Target, a bacterial VapC family toxin from a type II toxin-antitoxin system: MRRPPASLERRVKVCIEANEPVAMSAVVYAEIRSGIAIAGNPQRHVESFGRLRAWLPVDDWTVEAAEAYTDICAALKPTGNLIGAMDMLIAAHALALGATLVTNNEKEFGRVPGLKVENWTK

Starting antibody Fv: VH: EVQLVQSGAEVKKPGESLKISCKGSGYKFKYEWIGWVRQMPGKGLEWMGVIYPHNSNTRYSPSFQGQVTISADKSISTAYLQWSSLKASDTAMYYCARVNVSIYGGKTDIEMDVWGKGTTVTVSS VL: QSVLTQPPSASGTPGQRVTISCSGSSSNIGRNYVYWYQQLPGTAPKLFIYRDDERPSGVPDRFSGSKSGTSASLAISGLRSEDEADYYCAARESSGFYTVFGTGTKVTVL

Computed backbone of the complex, before any changes:
């Protein structure tokens, strides 16, 4: 399995199934792309994202992710341990795939029962 | 307590169909991979395949691709191994196991951490 | 299809050290973690070593794993009669999402 470049690891949440490929959720795609658009599509950011996209396929968010999302909500809401709304969707996607989520935000995603998390910036 | 309870021994004739089961308890069954392992009499272990019950994502060893069907019903926490037409060479012990699949240290980590007791399948003419 | 090669048997007297080799290739052991399973007679296998050299809770520290290149080794120090079992190594094959087992080693305690 191939690691992304270190610059990608700071900002990108990716899902890794056994045996490849490294991919990002469509939710992560939306998160990054919308931030660029809100900033007025700065050329440097548009080009940087283009290089990322050449490297990482994007997985569509599915009904199975939606089902996993309901289980995460049920587990976290009663304990007051909800994580951010977009992070909930990303976690649900990784859990639905049986994948490991690569992120630098282990504290937030570590709250999700059954989710496998790894941090490649360490 | 995490357990995998397998269905009872089977005695069959060549050409018959068969579906054996593996029921998990004590954990979130649908969010863990389940694998199947064959052991022919007096022989070693052979990895057959795995399934993720939540989405039915299924992977087979090349030796077993097209030879068996692995499936799961997450609503009853049960995985299945199935033949459409048994052969005498299918006589074996069949184990199910929970497979902990993750990425650790940048590599795929796949450990079979909980095993069922096995189902003996005898196919004789 | 690949298999990992193990000696068919190994033996020792109580208290001795027994080492079991496991030989593979760059596409399995060379790039992937090695696992070891103990199978006592008439029972299901049990995970004894994972990620090359780690032990699950409940496995005695006299069992140790190591890996070098495309080969791995399981060592049993302080051999006891309850160690008489079959031992299998395993590793993922890089060309797919599947595992290959070793041919198995029967350990006999003399």
């Amino acid at each position: 399995m191939r690691r992304p470049p270190a610059s990608l690891e700071r900002r990108v949440k990716v899902c890794i199934e056994a045996n490849e490929p490294v991919a990002m959720s469509a939710v992560v795609y939306a998160e990054i792309r919308s931030g660029i658009a809100i900033a007025g599509n700065p050329q440097r950011h548009v080009e940087s994202f283009g290089r990322l996209r050449a490297w990482l396929p994007v997985d569509d968010w599915t009904v199975e992710a939606a089902e996993a999302y309901t289980d995460i909500c049920a587990a976290l809401k009663p304990t007051g341990n909800l994580i951010g709304a977009m992070d909930m969707l990303i976690a649900a996607h990784a859990l639905a795939l049986g994948a490991t989520l690569v992120t630098n935000n282990e504290k937030e995603f570590g709250r999700v029962p059954g989710l496998k998390v790894e941090n490649w910036t360490k | 307590e995490v357990q995998l309870v397998q269905s009872g021994a089977e005695v069959k004739k060549p050409g018959e169909s068969l579906k054996i089961s593996c029921k998990g308890s004590g954990y979130k069954f649908k969010y863990e991979w389940i694998g199947w392992v064959r052991q022919m009499p007096g022989k070693g272990l052979e990895w057959m395949g795995v399934i993720y019950p939540h989405n039915s994502n299924t992977r087979y060893s090349p030796s077993f691709q097209g030879q068996v069907t692995i499936s799961a019903d997450k609503s009853i926490s049960t995985a299945y191994l199935q033949w459409s037409s048994l052969k005498a060479s299918d006589t074996a012990m069949y184990y199910c196991a929970r497979v902990n699949v993750s990425i650790y240290g940048g590599k795929t980590d796949i450990e079979m951490d909980v095993w069922g007791k096995g189902t003996t399948v005898t196919v004789s003419s | 299809q690949s298999v990992l090669t193990q000696p068919p048997s190994a033996s020792g007297t109580p208290g001795q050290r027994v080492t079991i080799s496991c030989s593979g290739s760059s596409s399995n052991i060379g790039r992937n973690y090695v696992y070891w399973y103990q199978q006592l007679p008439g029972t299901a296998p049990k995970l004894f070593i994972y990620r090359d050299d780690e032990r699950p809770s409940g496995v005695p520290d006299r069992f140790s794993g190591s890996k070098s290149g495309t080969s791995a080794s399981l060592a049993i120090s302080g051999l006891r009669s309850e160690d008489e079992a079959d031992y299998y190594c395993a590793a993922r094959e890089s060309s797919g999402f599947y595992t290959v087992f070793g041919t198995g080693t029967k350990v006999t305690v003399l």

The site spans a helical face (including Glu64, Asp71 and Leu95), strands (Thr100, Lys116, Glu118) and adjoining loops. Antibody residues carry H: or L: for the heavy or light chain and are numbered sequentially along each; target residues have no prefix. All structures and outcomes here come from computation, not measurement.

## Variant 1

Q: What happens with proline in place of H:Tyr31, valine in place of H:Ile103 and alanine in place of H:Gly106?

A: The variant comes out far behind the start in the prediction. H:Tyr31 had hydrogen-bonded to Asp71 and rested against Ala68 and Leu95, while H:Ile103 met Met1, Ile16 and Thr100. Losing tyrosine's ring and hydroxyl is plausibly costly, but the variant cannot be placed reliably, so the cause stays open.

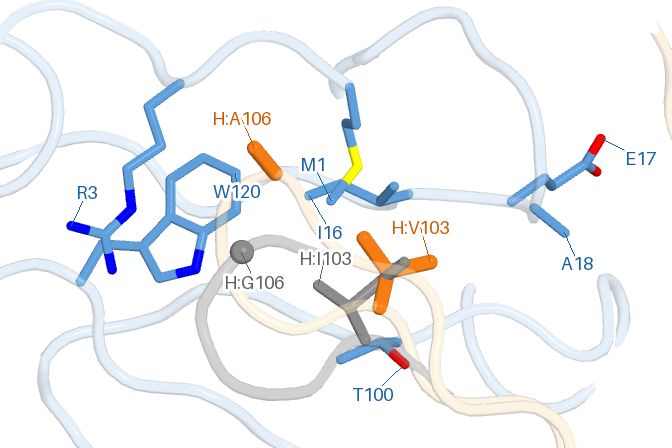
Valine replacing H:Ile103 and alanine replacing H:Gly106, overlaid on the earlier pose near Met1, Ile16 and Thr100, with old side chains gray, new ones orange and target residues blue. Here and below, any dashes link polar atoms that lie close in one sampled model; the description keeps to bonds found in a majority of the models.

## Variant 2

Q: How about histidine in place of H:Lys30, glutamine in place of H:Tyr52 and histidine in place of L:Arg92?

A: This also falls far behind the start. Its position is too uncertain to interpret, but the replacements may sacrifice H:Lys30's salt bridge to Asp71 and H:Tyr52's fit against Leu97 and Gly98.

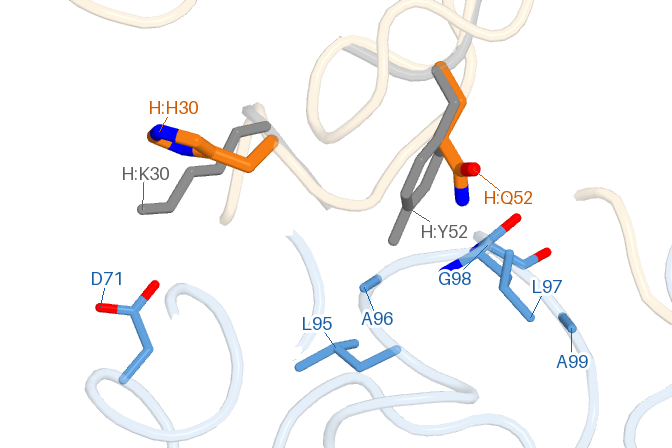
Glutamine replacing H:Tyr52 and histidine replacing H:Lys30, overlaid on the earlier pose near Asp71 and Leu97.

## Variant 3

Q: What follows from leucine in place of H:Val101 and arginine in place of H:Tyr104?

A: The pair comes out ahead in the prediction and becomes the current lead. Both positions only graze the target, before and after, though H:Gly106 gains a backbone hydrogen bond to Glu118. Arginine may suit that acidic neighbor, or the loop may settle differently.

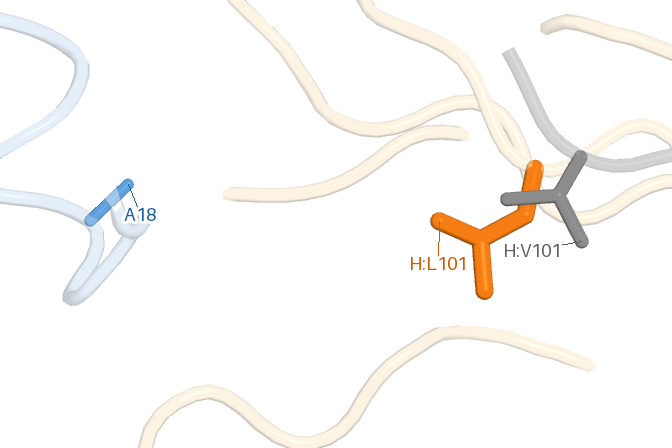
Leucine replacing H:Val101, beside Ala18.

## Variant 4

Q: How does the current lead fare with lysine in place of H:Leu101 and glutamine in place of L:Arg31?

A: The prediction is about level, so neither is kept. H:Lys101 merely brushes Glu20 and Lys116, and neither residue at L:31 holds a lasting contact.

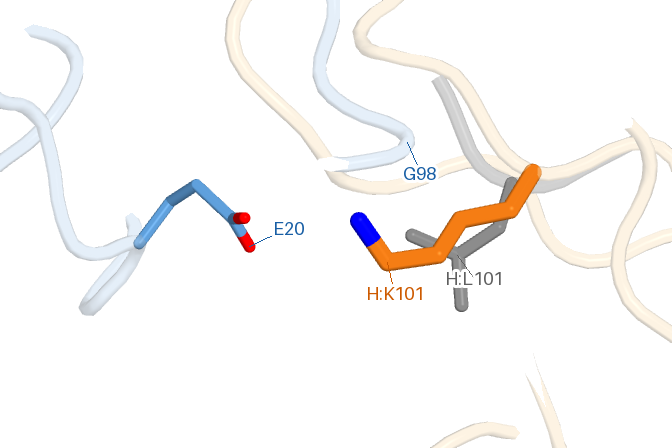
Lysine replacing H:Leu101, near Glu20 and Gly98.

## Variant 5

Q: What about tryptophan in place of H:Lys28, glycine in place of H:Ser102 and leucine in place of H:Ile103?

A: The prediction puts this variant ahead, making it the current lead. Where lysine had no stable partner, H:Trp28 lies against Asp71, Ala75, Leu95 and Pro113. H:Leu103 keeps the backbone hydrogen bond to Thr100 and extends its packing to Met1, Glu118 and Trp120, while H:Gly102 largely releases Lys116. Burying more nonpolar surface probably helps, though no replacement is tested alone.

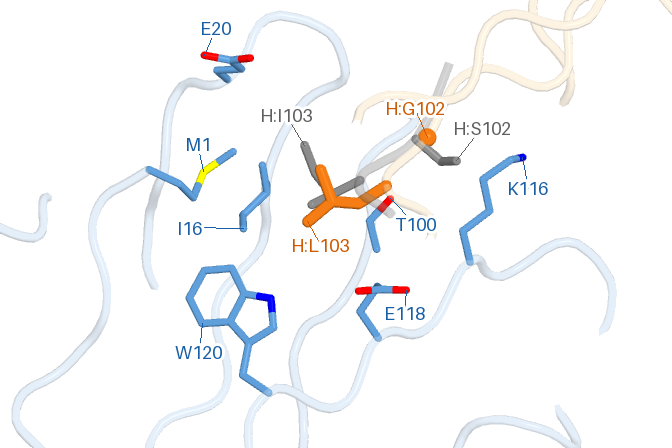
Leucine replacing H:Ile103 and glycine replacing H:Ser102, near Thr100, Lys116 and Trp120.

## Variant 6

Q: What results from phenylalanine in place of H:His54, arginine in place of H:Gly106 and glycine in place of L:Ser95?

A: It roughly ties with the current lead, which stays. H:Phe54 covers more helix but drops the hydrogen bond to Glu64's backbone. H:Arg106 reaches Trp120 but approaches the like-charged Arg3, L:Gly95 skims Asn19, and H:Lys74 loses its salt bridge to Glu67. Gains and losses may cancel.

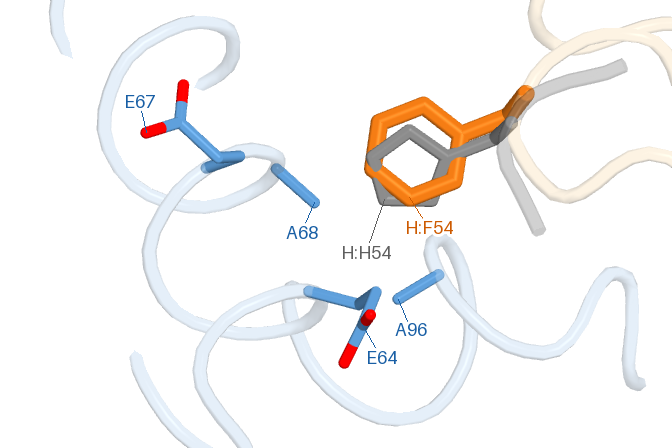
Phenylalanine replacing H:His54, among Glu64, Glu67, Ala68 and Ala96.

## Variant 7

Q: Where do asparagine in place of H:Trp28, methionine in place of H:Leu103 and asparagine in place of L:Ser95 leave the design?

A: Behind the current lead in the prediction. Small, polar H:Asn28 vacates tryptophan's patch, and H:Met103 retains Thr100 and Trp120 but loses packing with Met1 and Glu118. L:Asn95 hardly reaches Asn19. Reduced packing is the likely cost.

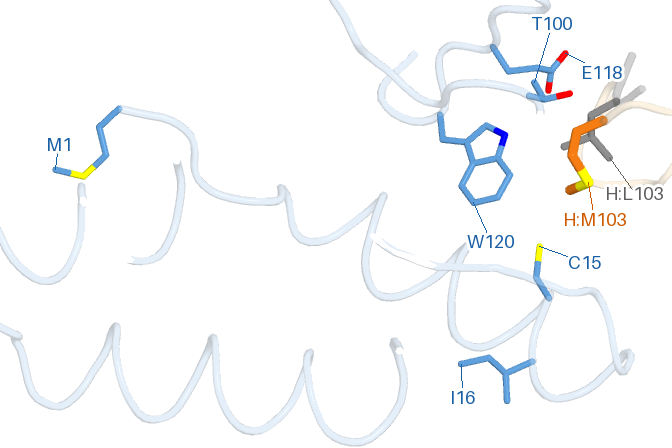
Methionine replacing H:Leu103, near Met1, Thr100 and Trp120.

## Variant 8

Q: What is the effect of lysine in place of H:Glu32, tyrosine in place of H:Leu101 and glycine in place of H:Leu103?

A: The design lands far behind in the prediction. Reversing the charge at H:32 breaks its salt bridge to Lys116, and glycine removes the side chain that lay against Thr100 and Trp120. H:Tyr101 meets Ala18, as leucine does in the current lead. H:Asp109 now pairs with Lys116, apparently without making up the losses, and L:Arg51 brings a like charge near that lysine.

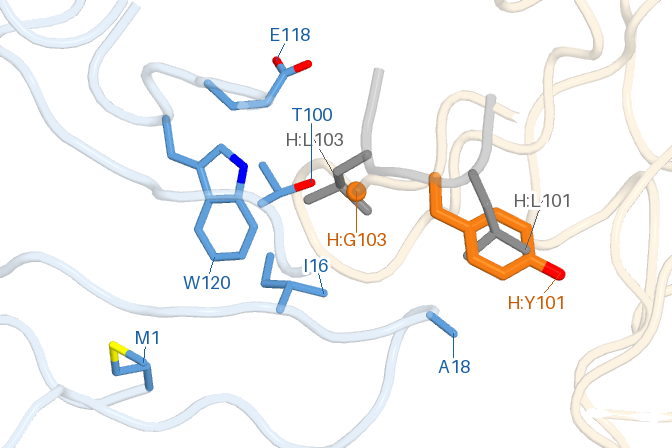
Glycine replacing H:Leu103 and tyrosine replacing H:Leu101, near Ala18, Thr100 and Trp120.

## Variant 9

Q: How do phenylalanine in place of H:Tyr52, arginine in place of H:Asn57 and leucine in place of H:Gly102 perform?

A: Together they come out behind the current lead. H:Phe52 still covers Leu97 and Gly98 but, lacking a hydroxyl, loses the hydrogen bond to Leu95's backbone. The bonds from H:Asn55 to Ala96 and H:Gly106 to Glu118 also disappear. H:Arg57 only grazes Leu97, and new packing, including H:Leu102 against Lys116, seems insufficient compensation.

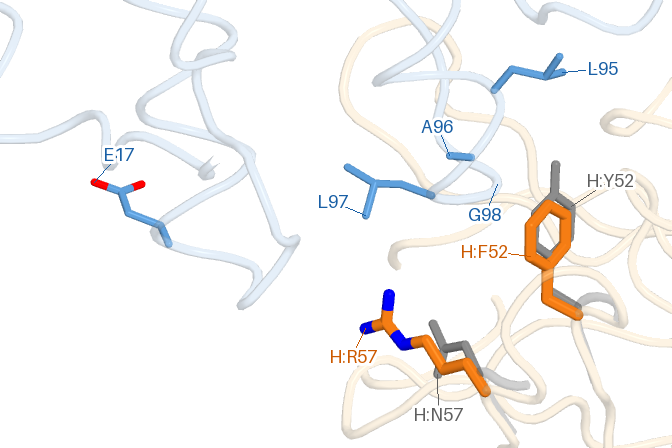
Phenylalanine replacing H:Tyr52 and arginine replacing H:Asn57, near Glu17, Leu95 and Leu97.

## Variant 10

Q: What comes of leucine in place of H:Trp28 and valine in place of H:Leu101?

A: In the prediction, this pair finishes behind. H:Leu28 reaches only Pro113, suggesting that this patch needs breadth as well as hydrophobicity. H:Val101 also withdraws from Ala18, and H:Gly106 loses its bond to Glu118, so the cost may be shared.

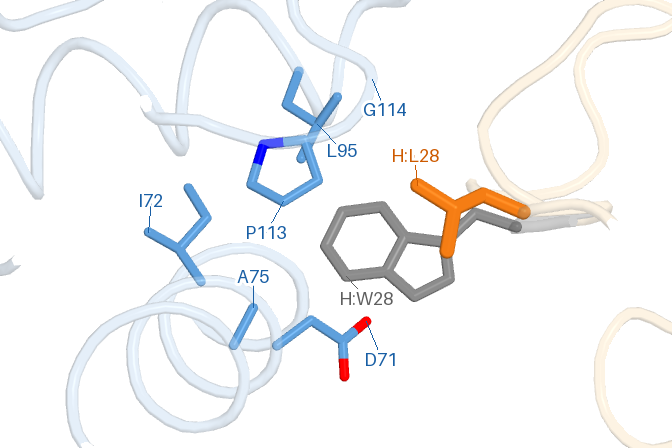
Leucine replacing H:Trp28, near Asp71, Ala75, Leu95 and Pro113.

## Variant 11

Q: And glycine in place of H:Asn55, with valine in place of H:Asn100?

A: The variant comes out behind the current lead. Glycine gives up H:Asn55's hydrogen bond to Ala96's backbone, a plausible cause. H:100 remains at the fringe of Lys116, while H:Leu103 loses its packing against Glu118.

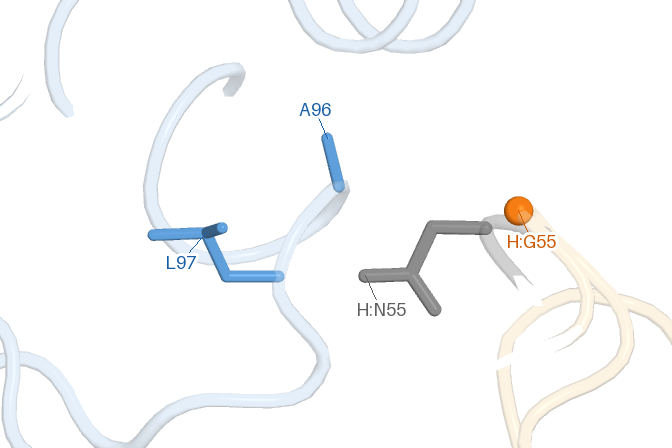
Glycine replacing H:Asn55, beside Ala96 and Leu97.

## Variant 12

Q: What happens with glutamine in place of H:Arg59, alanine in place of H:Gly102 and lysine in place of H:Gly106?

A: The prediction is essentially unchanged, and the current lead stands. H:Lys106 trades the backbone bond to Glu118 for contact with Trp120, and H:Leu103 slips off Glu118. H:Ala102 meets Lys116 and H:Thr108 bonds to Glu20, perhaps balancing this. H:Gln59 stays peripheral.

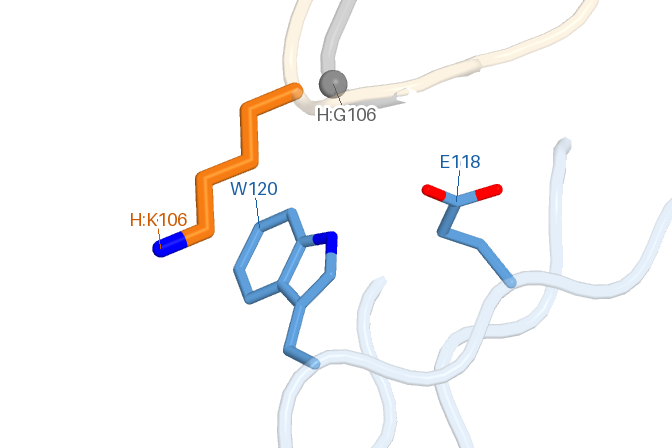
Lysine replacing H:Gly106, beside Glu118 and Trp120.

## Variant 13

Q: How about isoleucine in place of H:Asn57 and glutamate in place of H:Arg59?

A: This one drops far behind in the prediction. Faint contacts with Glu17 and Asn19 vanish, H:Trp28 leaves Ala75, and H:Leu103 and H:Gly106 lose their hold on Glu118. Glutamate may be repelled by Glu17, consistent with neutral glutamine being tolerated at H:59, but the contacts do not fully explain so large a drop.

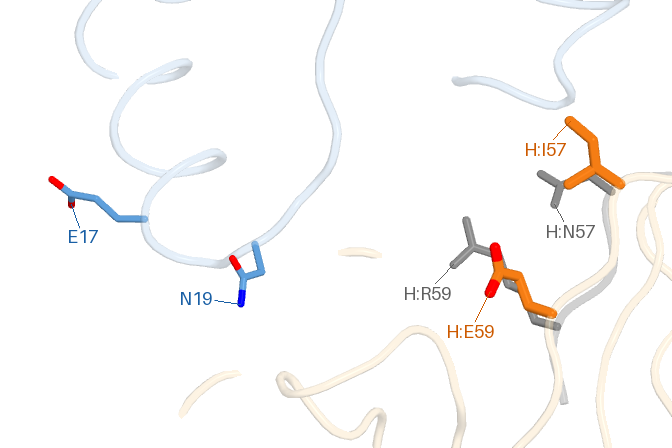
Glutamate replacing H:Arg59 and isoleucine replacing H:Asn57, near Glu17 and Asn19.

## Variant 14

Q: What follows from serine in place of H:Gly102 and phenylalanine in place of L:Arg92?

A: The prediction places it behind. In the current lead, L:Arg92 hydrogen-bonds to Asn19 and Ala18's backbone and forms a salt bridge with Glu20. Phenylalanine does none of this. That loss, with weakened contacts at Glu118, probably outweighs H:Ser102's renewed packing against Lys116.

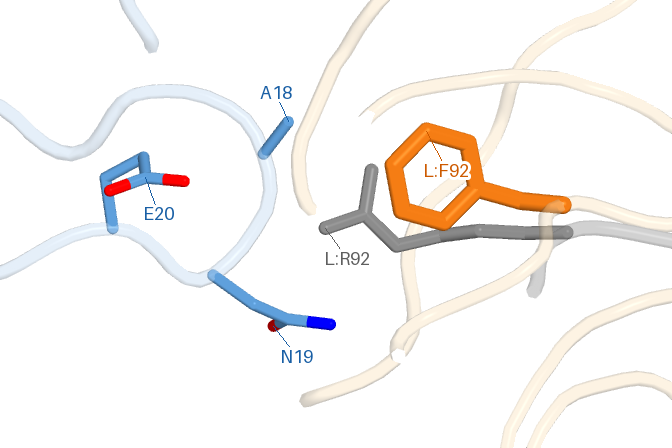
Phenylalanine replacing L:Arg92, near Ala18, Asn19 and Glu20.

## The resulting design

Variant 5 is the overall best in the prediction, carrying H:Trp28, H:Leu101, H:Gly102, H:Leu103 and H:Arg104. It comes out ahead of the start, with moderate confidence in its modelled interface.

Final sequence: VH: EVQLVQSGAEVKKPGESLKISCKGSGYWFKYEWIGWVRQMPGKGLEWMGVIYPHNSNTRYSPSFQGQVTISADKSISTAYLQWSSLKASDTAMYYCARVNLGLRGGKTDIEMDVWGKGTTVTVSS VL: QSVLTQPPSASGTPGQRVTISCSGSSSNIGRNYVYWYQQLPGTAPKLFIYRDDERPSGVPDRFSGSKSGTSASLAISGLRSEDEADYYCAARESSGFYTVFGTGTKVTVL

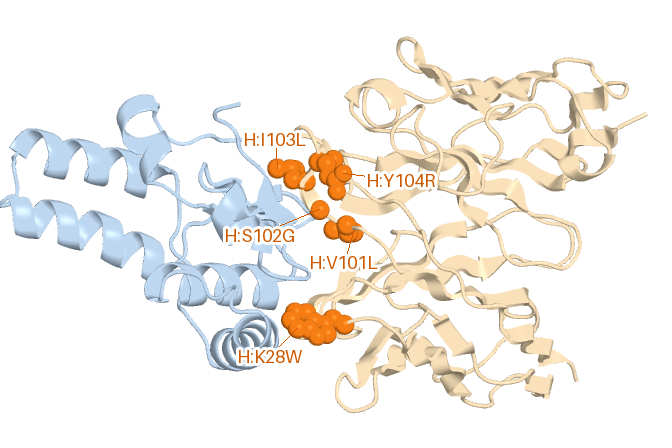
The final complex, with the target pale blue, the antibody pale orange and side chains that differ from the start as orange spheres.

## What this target wants

Because replacements come in groups, preferences at single positions are inferences. On the helical face, the predictions favor a broad aromatic at H:28, lysine at H:30 and tyrosine at H:31 facing Asp71, and hydrogen-bonding side chains at H:52 and H:55 for the target's backbone. Along the strands, they favor an acid at H:32 for Lys116, leucine at H:103 against Thr100 and Trp120, and arginine at L:92 for Ala18 through Glu20.

H:54, H:101 and H:106 appear to allow some variety. The predictions discourage shrinking H:28 or H:103, putting proline at H:31, stripping the polar groups from H:52, H:55 or L:92, and reversing the charge at H:32 or H:59.